A protein surface that mixes exposed hydrophobic side chains with amides and carboxylates poses a double chemical problem. A binder has to cover the nonpolar groups closely enough to exclude water, while leaving the polar groups either solvated or paired. The site considered here, on a phosphoglycerate mutase from Pseudomonadota, was such a surface, assembled from helices, strands and loops.

Target sequence: MFAFLKKIFQAKLPHAALAWQQAGNESGSAYWLYAAPVHLVLQRDSFSLAGPVPLQLDLEDAEALTRSLNTHFAADSLQFFWHQHQWFLRLQQNPHMETTHPQRAVNQDINLFLPTGSGASAWASFQNELQMLLFEHPVNIAREKQRLPTLNSIWCYGGGQLAQ

Starting minibinder, 82 residues: MSIKEKIKEILELIAHNYIAYILPPDAKAIKLIIKFRKEFSVDELIEILKNFVEANEELKKNEKALDKLIKAIRKRAKEEEQ

A model of the two together, with the target as the first chain:
């Protein structure tokens, strides 16, 4: 019985904000998400999430991608971070959406696991912008030449704020 | 993978988000889609989007959203010809 209640409370925890702070950083009152670079696989008539998640980049590529994202979104109230092979997104405000942990979505149609909530439409527009930026990014050009999976999207999850 | 195949994939991924969320067409995303006119005519871009959505059981339920997206693409393409 207590384990059941603990599962309910853990599902509401701000996992990304906690992880950022446990890594020795300051999460403050911002809204934090994990922001995993992923490969979405086109199958006939749908996209599926390829594992493993996140795709792993070396330091130089991770820094280059982070810099590109933050330069592109410099006028927006958001920032991406790469820290010890984990990817984070800081938002000024709660995006009002629910997300799915990528483990539940690997090798399945992504349409079953799209973000939901009143902010999901705005998020989808943001997602399209991310995907266009990734499409021609030098990191992906290099990965194609090496026959590695491209980073064609970013999977966000574990969202929340510490300050309640 | 050829440049045309890559463009087809990104178009389908964008369409997926537009149709699945029933998004109103926004100018930023439409501007990005029509940049691919170097590789596909406007009619070819629209055909790619239609074929993808119609083949997907969940997305084809939102055909009105597809119609709005198509209209927005055609309107923006006309504006840029001027």
């Amino acid at each position: 019985m207590f384990a059941f209640l603990k599962k309910i409370f853990q599902a509401k925890l701000p996992h990304a904000a906690l992880a950022w702070q446990q890594a020795g950083n300051e999460s403050g009152s911002a809204y934090w998400l994990y922001a995993a670079p992923v490969h979405l696989v086109l199958q006939r008539d749908s996209f599926s999430l390829a594992g493993p998640v996140p795709l792993q980049l070396d330091l130089e590529d991770a820094e280059a991608l982070t810099r590109s994202l933050n330069t592109h979104f410099a006028a927006d109230s958001l920032q991406f971070f790469w820290h010890q092979h984990q990817w984070f997104l800081r938002l000024q405000q709660n995006p009002h959406m629910e997300t799915t942990h990528p483990q539940r979505a690997v090798n399945q149609d992504i349409n079953l696991f799209l973000p939901t909530g009143s902010g999901a439409s705005a998020w989808a527009s943001f997602q399209n912008e991310l995907q266009m930026l990734l499409f021609e990014h030098p990191v992906n050009i290099a990965r194609e030449k090496q026959r590695l999976p491209t980073l064609n999207s970013i999977w966000c999850y574990g969202g929340g704020q510490l300050a309640q | 993978m050829s440049i045309k195949e890559k463009i087809k994939e990104i178009l389908e991924l964008i369409a997926h988000n537009y149709i699945a969320y029933i998004l109103p067409p926004d100018a930023k995303a439409i501007k990005l889609i029509i940049k691919f006119r170097k590789e596909f005519s406007v009619d070819e871009l629209i055909e790619i989007l239609k074929n993808f959505v119609e083949a997907n059981e969940e997305l084809k339920k939102n055909e009105k959203a597809l119609d709005k997206l198509i209209k927005a693409i055609r309107k923006r393409a006309k504006e840029e010809e001027q």

Each candidate carried one edit to the baseline, meaning the best design up to that point. No experiment supported the structures or binding outcomes described below; all were computed predictions.

## Candidate 1: E9D

The edit E9D shortened an acidic side chain in the binder's first helix, where E9 only grazed target L42 and F47. Carrying E9D, the binder was predicted to bind about as well as the baseline. D9 kept the same marginal contacts, which suggested that the missing methylene had contributed little in this setting. E9 was retained.

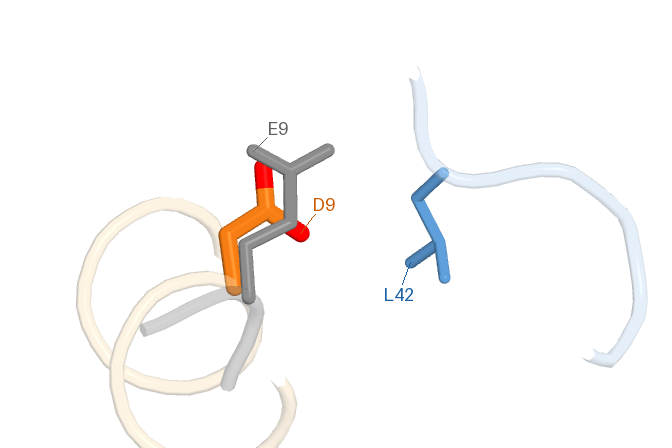
E9D beside target L42, with the old side chain in gray, the new one in orange and the target in blue. In every panel, a dashed line is a polar contact in that particular model; only those that persist from model to model count as bonds in the text.

## Candidate 2: F52N

In the binder's third helix, F52 rested against target F47, and F52N exchanged its ring for a small amide. Predicted engagement of the target waned, and the baseline stood. The variant could not be placed reliably, but asparagine was probably too short and polar to cover the target's aromatic ring.

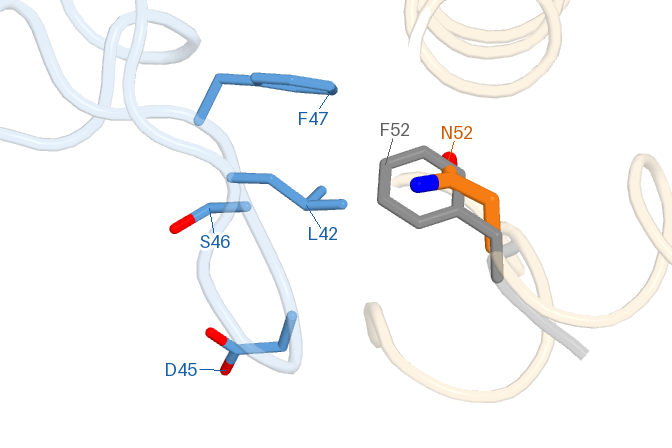
F52N with target L42, D45, S46 and F47.

## Candidate 3: I14K

The edit I14K put a charge in the first helix, where I14 lay against target N128 and M132. The prediction read as a large loss in affinity, so I14 stayed. No dependable model of the complex emerged. A plausible explanation was that the site needed a compact nonpolar group, whereas lysine was flexible and costly to remove from water.

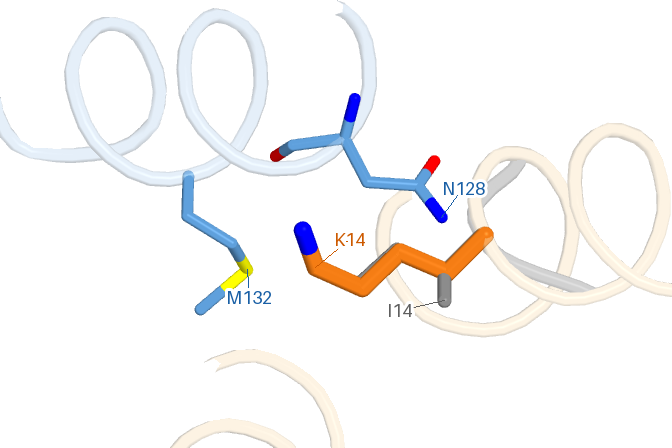
I14K laid onto the baseline pose, with target N128 and M132.

## Candidate 4: F36W

Binder F36, in the second helix, contacted target M132 and F135, and F36W enlarged its ring system. Relative to the baseline, computed binding deteriorated sharply, and the edit was dropped. The variant's position on the target was uncertain. Because tryptophan preserved aromatic character, its greater bulk was the likelier difficulty.

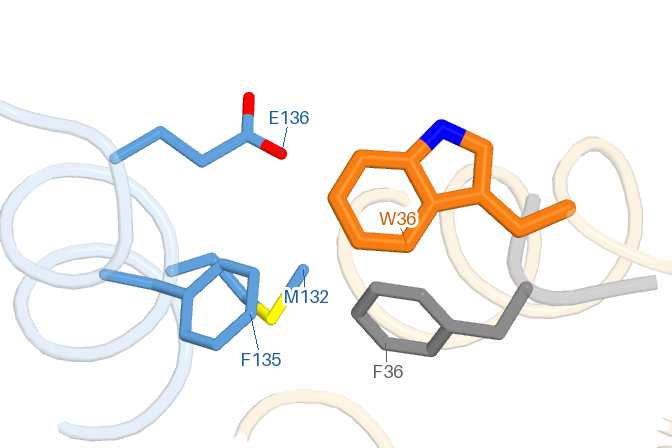
F36W superimposed on the baseline pose, with target M132, F135 and E136.

## Candidate 5: L13A

The edit L13A cut a first-helix side chain back to a methyl group. L13 had reached target L40 and F47 on the strands and Q131 on a helix. Predicted binding went down steeply, and L13 was kept. With no trustworthy pose to inspect, the inference was that alanine left a gap where leucine had bridged two parts of the target.

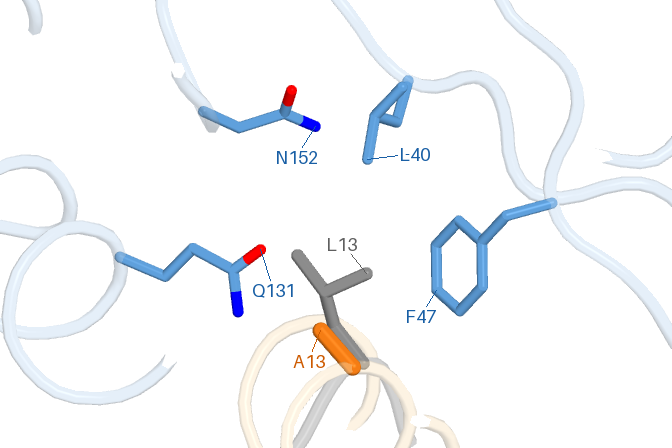
L13A laid onto the baseline pose, among target L40, F47, Q131 and N152.

## Candidate 6: L13I

The same leucine, seated against target L40, F47 and Q131, was next exchanged for its isomer in L13I. The computed verdict was strongly detrimental, leaving the baseline unchanged. Again no binding arrangement could be assigned with confidence. Isoleucine matched leucine in size but branched nearer the backbone, so the two edits at this position together implied a need for leucine's particular shape and reach.

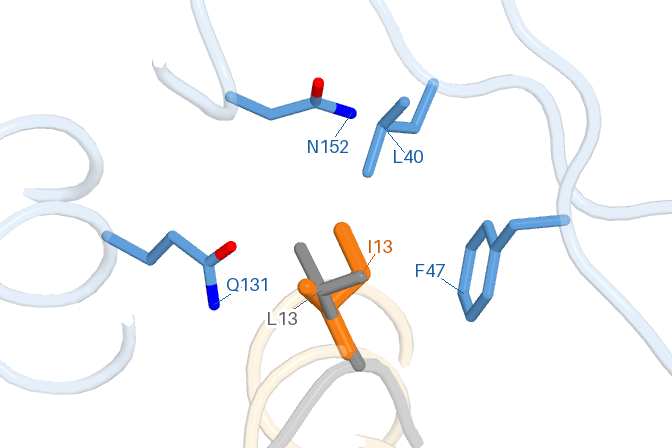
L13I among target L40, F47, Q131 and N152.

## Candidate 7: L32K

In the second helix, binder L32 leaned on target M132, and L32K replaced it with a longer, charged residue. Carrying L32K, the design was predicted to be a stronger binder, and it became the baseline. K32 still lay against M132. Its methylene groups probably stood in for leucine, while its amine may have suited the nearby target E136, although no salt bridge between them was evident in this candidate.

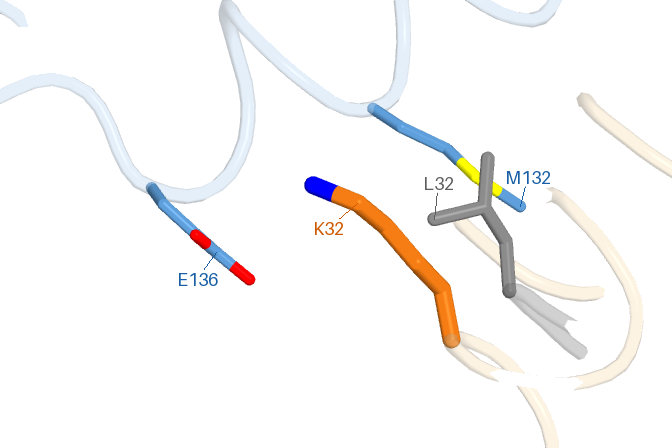
L32K with target M132 and E136.

## Candidate 8: K6E

The edit K6E reversed a charge in the first helix, where K6 touched target E144 and formed a salt bridge with it. Modelled engagement waned severely, and K6 remained. The complex was too uncertain to yield contacts, but replacing an attractive ion pair with two neighboring carboxylates offered a likely explanation.

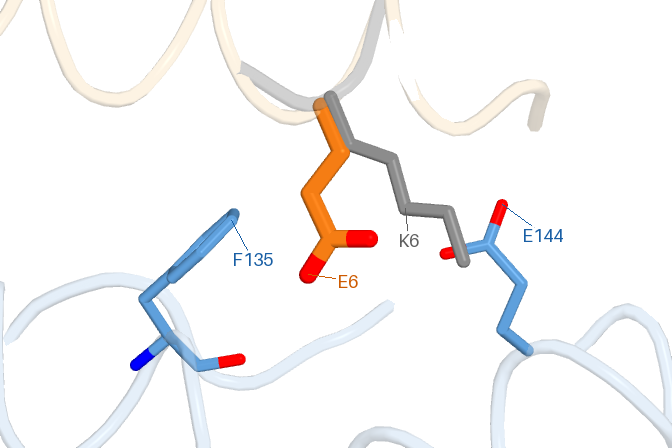
K6E superimposed on the baseline pose, with target F135 and E144.

## Candidate 9: A29S

Binder A29, in the second helix, made only glancing contact with target M132, and A29S added a hydroxyl to it. The calculation pointed to a large loss in affinity, so the edit was set aside. No reliable pose was obtained, and so slight an original contact did not explain the size of the effect. Adding polarity without any more nonpolar surface may have been unfavorable here.

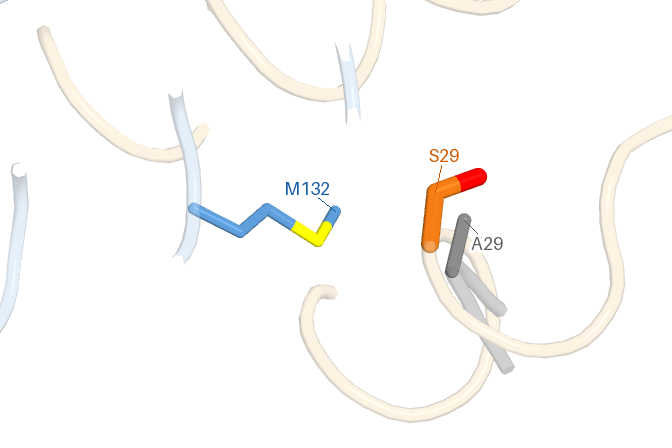
A29S laid onto the baseline pose, beside target M132.

## Candidate 10: I7Y

The edit I7Y placed an aromatic ring in the first helix, where I7 just brushed target F135. Relative to the baseline, predicted binding deteriorated, and I7 was retained. Y7 settled against F135, but binder F36 lost its own contact with that residue. The tyrosine appeared to have displaced a more useful partner, illustrating why a new contact has to be weighed against changes elsewhere.

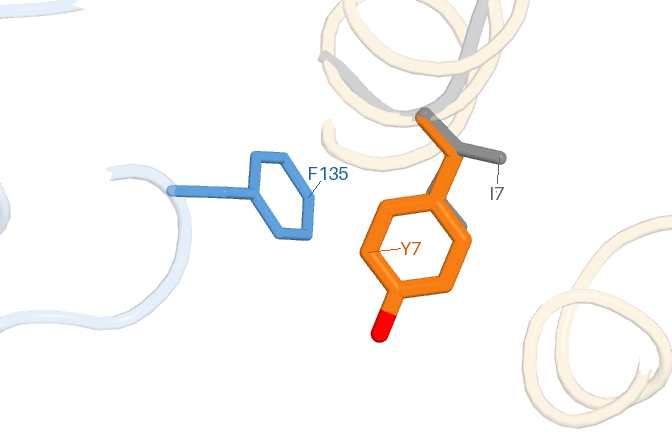
I7Y beside target F135.

## Candidate 11: I14S

With I14S, a small polar residue replaced the first-helix isoleucine that covered target N128 and M132. Expected binding went down markedly, and the baseline held. The variant had no well-defined placement. Since long, charged lysine and short, neutral serine fared alike, the shared cause was probably the loss of isoleucine's hydrophobic packing.

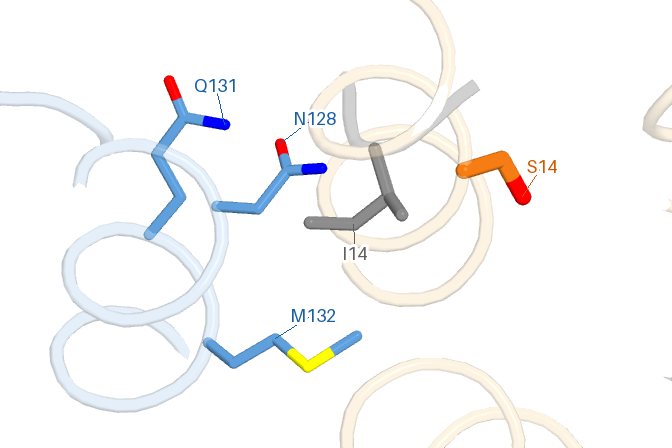
I14S superimposed on the baseline pose, with target N128, Q131 and M132.

## Candidate 12: Y21W

Binder Y21, in the first helix, nestled against target L114, A120 and A124 and hydrogen-bonded to the backbone of P115. The edit Y21W exchanged its phenol for an indole. The predicted effect was highly detrimental, so Y21 stayed. No credible complex was available, but tryptophan lacked the hydroxyl for that hydrogen bond and may also have been too wide for the space.

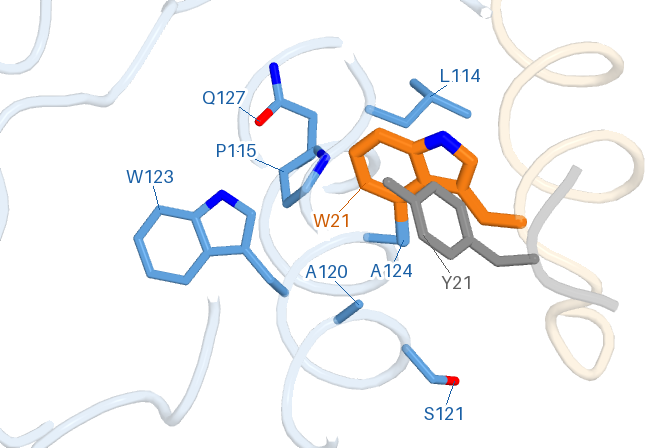
Y21W with target L114, P115, A120, S121, W123, A124 and Q127.

## Candidate 13: A29T

The edit A29T added both a hydroxyl and a methyl group to the second-helix alanine at the fringe of target M132. Carrying A29T, the design was predicted to bind far more strongly, and it became the baseline, with K32 retained.

T29 itself still only skimmed M132, and the new contacts arose elsewhere. Binder E9 hydrogen-bonded to target N152, binder N17 met target A124, and binder K32 formed a salt bridge with target E136. Serine had supplied a hydroxyl with the opposite outcome, so threonine's extra methyl probably mattered, perhaps by adjusting how the helices sat. The local contact alone did not account for the difference.

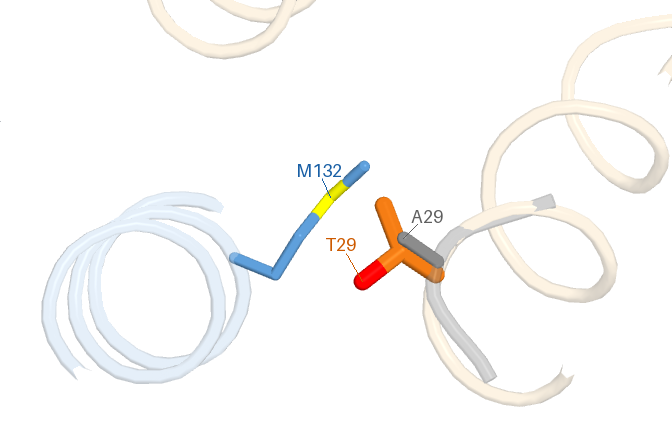
A29T beside target M132.

## Candidate 14: Y18N

In the first helix, binder Y18 lightly touched target N128, and Y18N replaced its ring with an amide. Computed engagement waned greatly, and Y18 was kept. N18 retained the faint contact, but binder E9 lost its hydrogen bond to target N152 and binder I14 no longer pressed against target N128. The tyrosine therefore seemed to act indirectly, supporting the geometry of other interface residues.

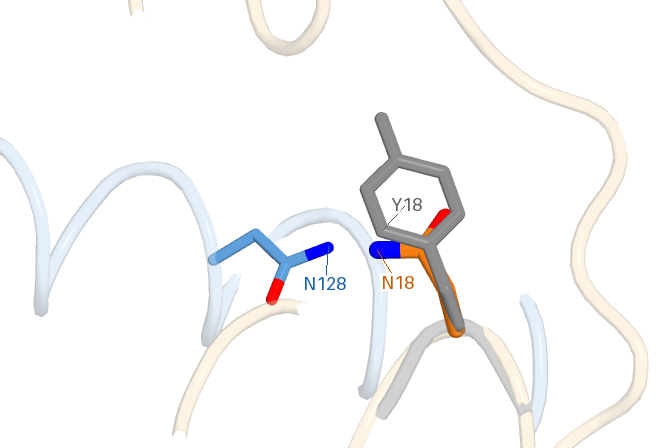
Y18N beside target N128.

## Candidate 15: E12L

The edit E12L removed a charge from the first helix, where E12 lay against target F47. The prediction indicated a gain in affinity, and the edit was carried forward. L12 contacted both L42 and F47 on the target. In addition, binder Y21 reached target S121, and binder F52 reached target D45 and S46. Leucine probably matched the nonpolar strand surface better than a carboxylate that needed water.

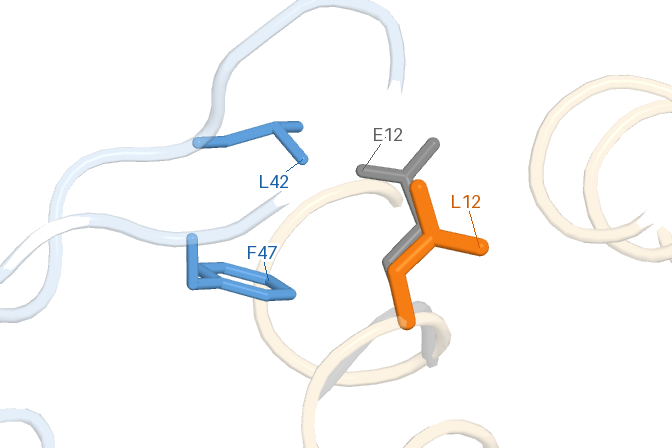
E12L with target L42 and F47.

## The resulting design and its interface

The best design of the series combined L32K, A29T and E12L, and its predicted binding was far better than that of the start.

Final sequence: MSIKEKIKEILLLIAHNYIAYILPPDAKTIKKIIKFRKEFSVDELIEILKNFVEANEELKKNEKALDKLIKAIRKRAKEEEQ

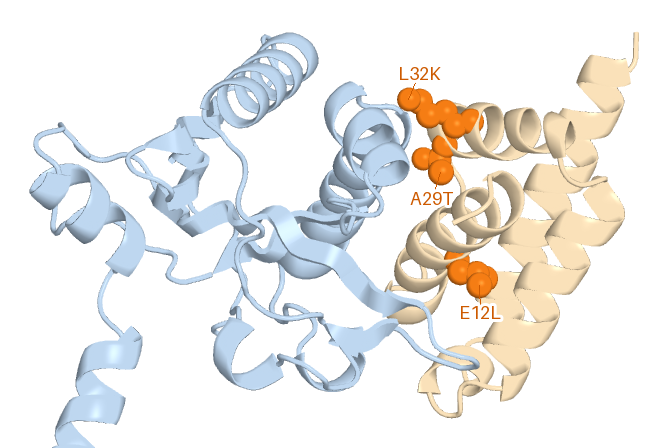
The whole final complex, with the target in pale blue, the binder in pale orange and the side chains that differ from the start as orange spheres.

In the confidently modelled final complex, the binder's first helix carried most of the interface. The predictions favored leucines at binder positions 12 and 13 and phenylalanine at 52 to cover the target patch of L40, L42 and F47. Binder I10, I14 and F36 covered the helical face around target M132 and F135, with isoleucine preferred at 14 and phenylalanine at 36. Tyrosine at binder position 21 supplied both a ring and a hydrogen bond to the target backbone.

Around these residues, the predictions favored lysines at binder positions 6 and 32, near target carboxylates, and Y18 and T29 as apparent indirect supports. Binder H16, N17, K28 and N56 made polar contacts, although no edit tested them. The changes to avoid, on the computed evidence, were polar replacements at binder positions 14, 18 and 52, larger rings at 21 and 36, tyrosine at 7, a shortened or differently branched side chain at 13, serine at 29, and a negative charge facing target E144.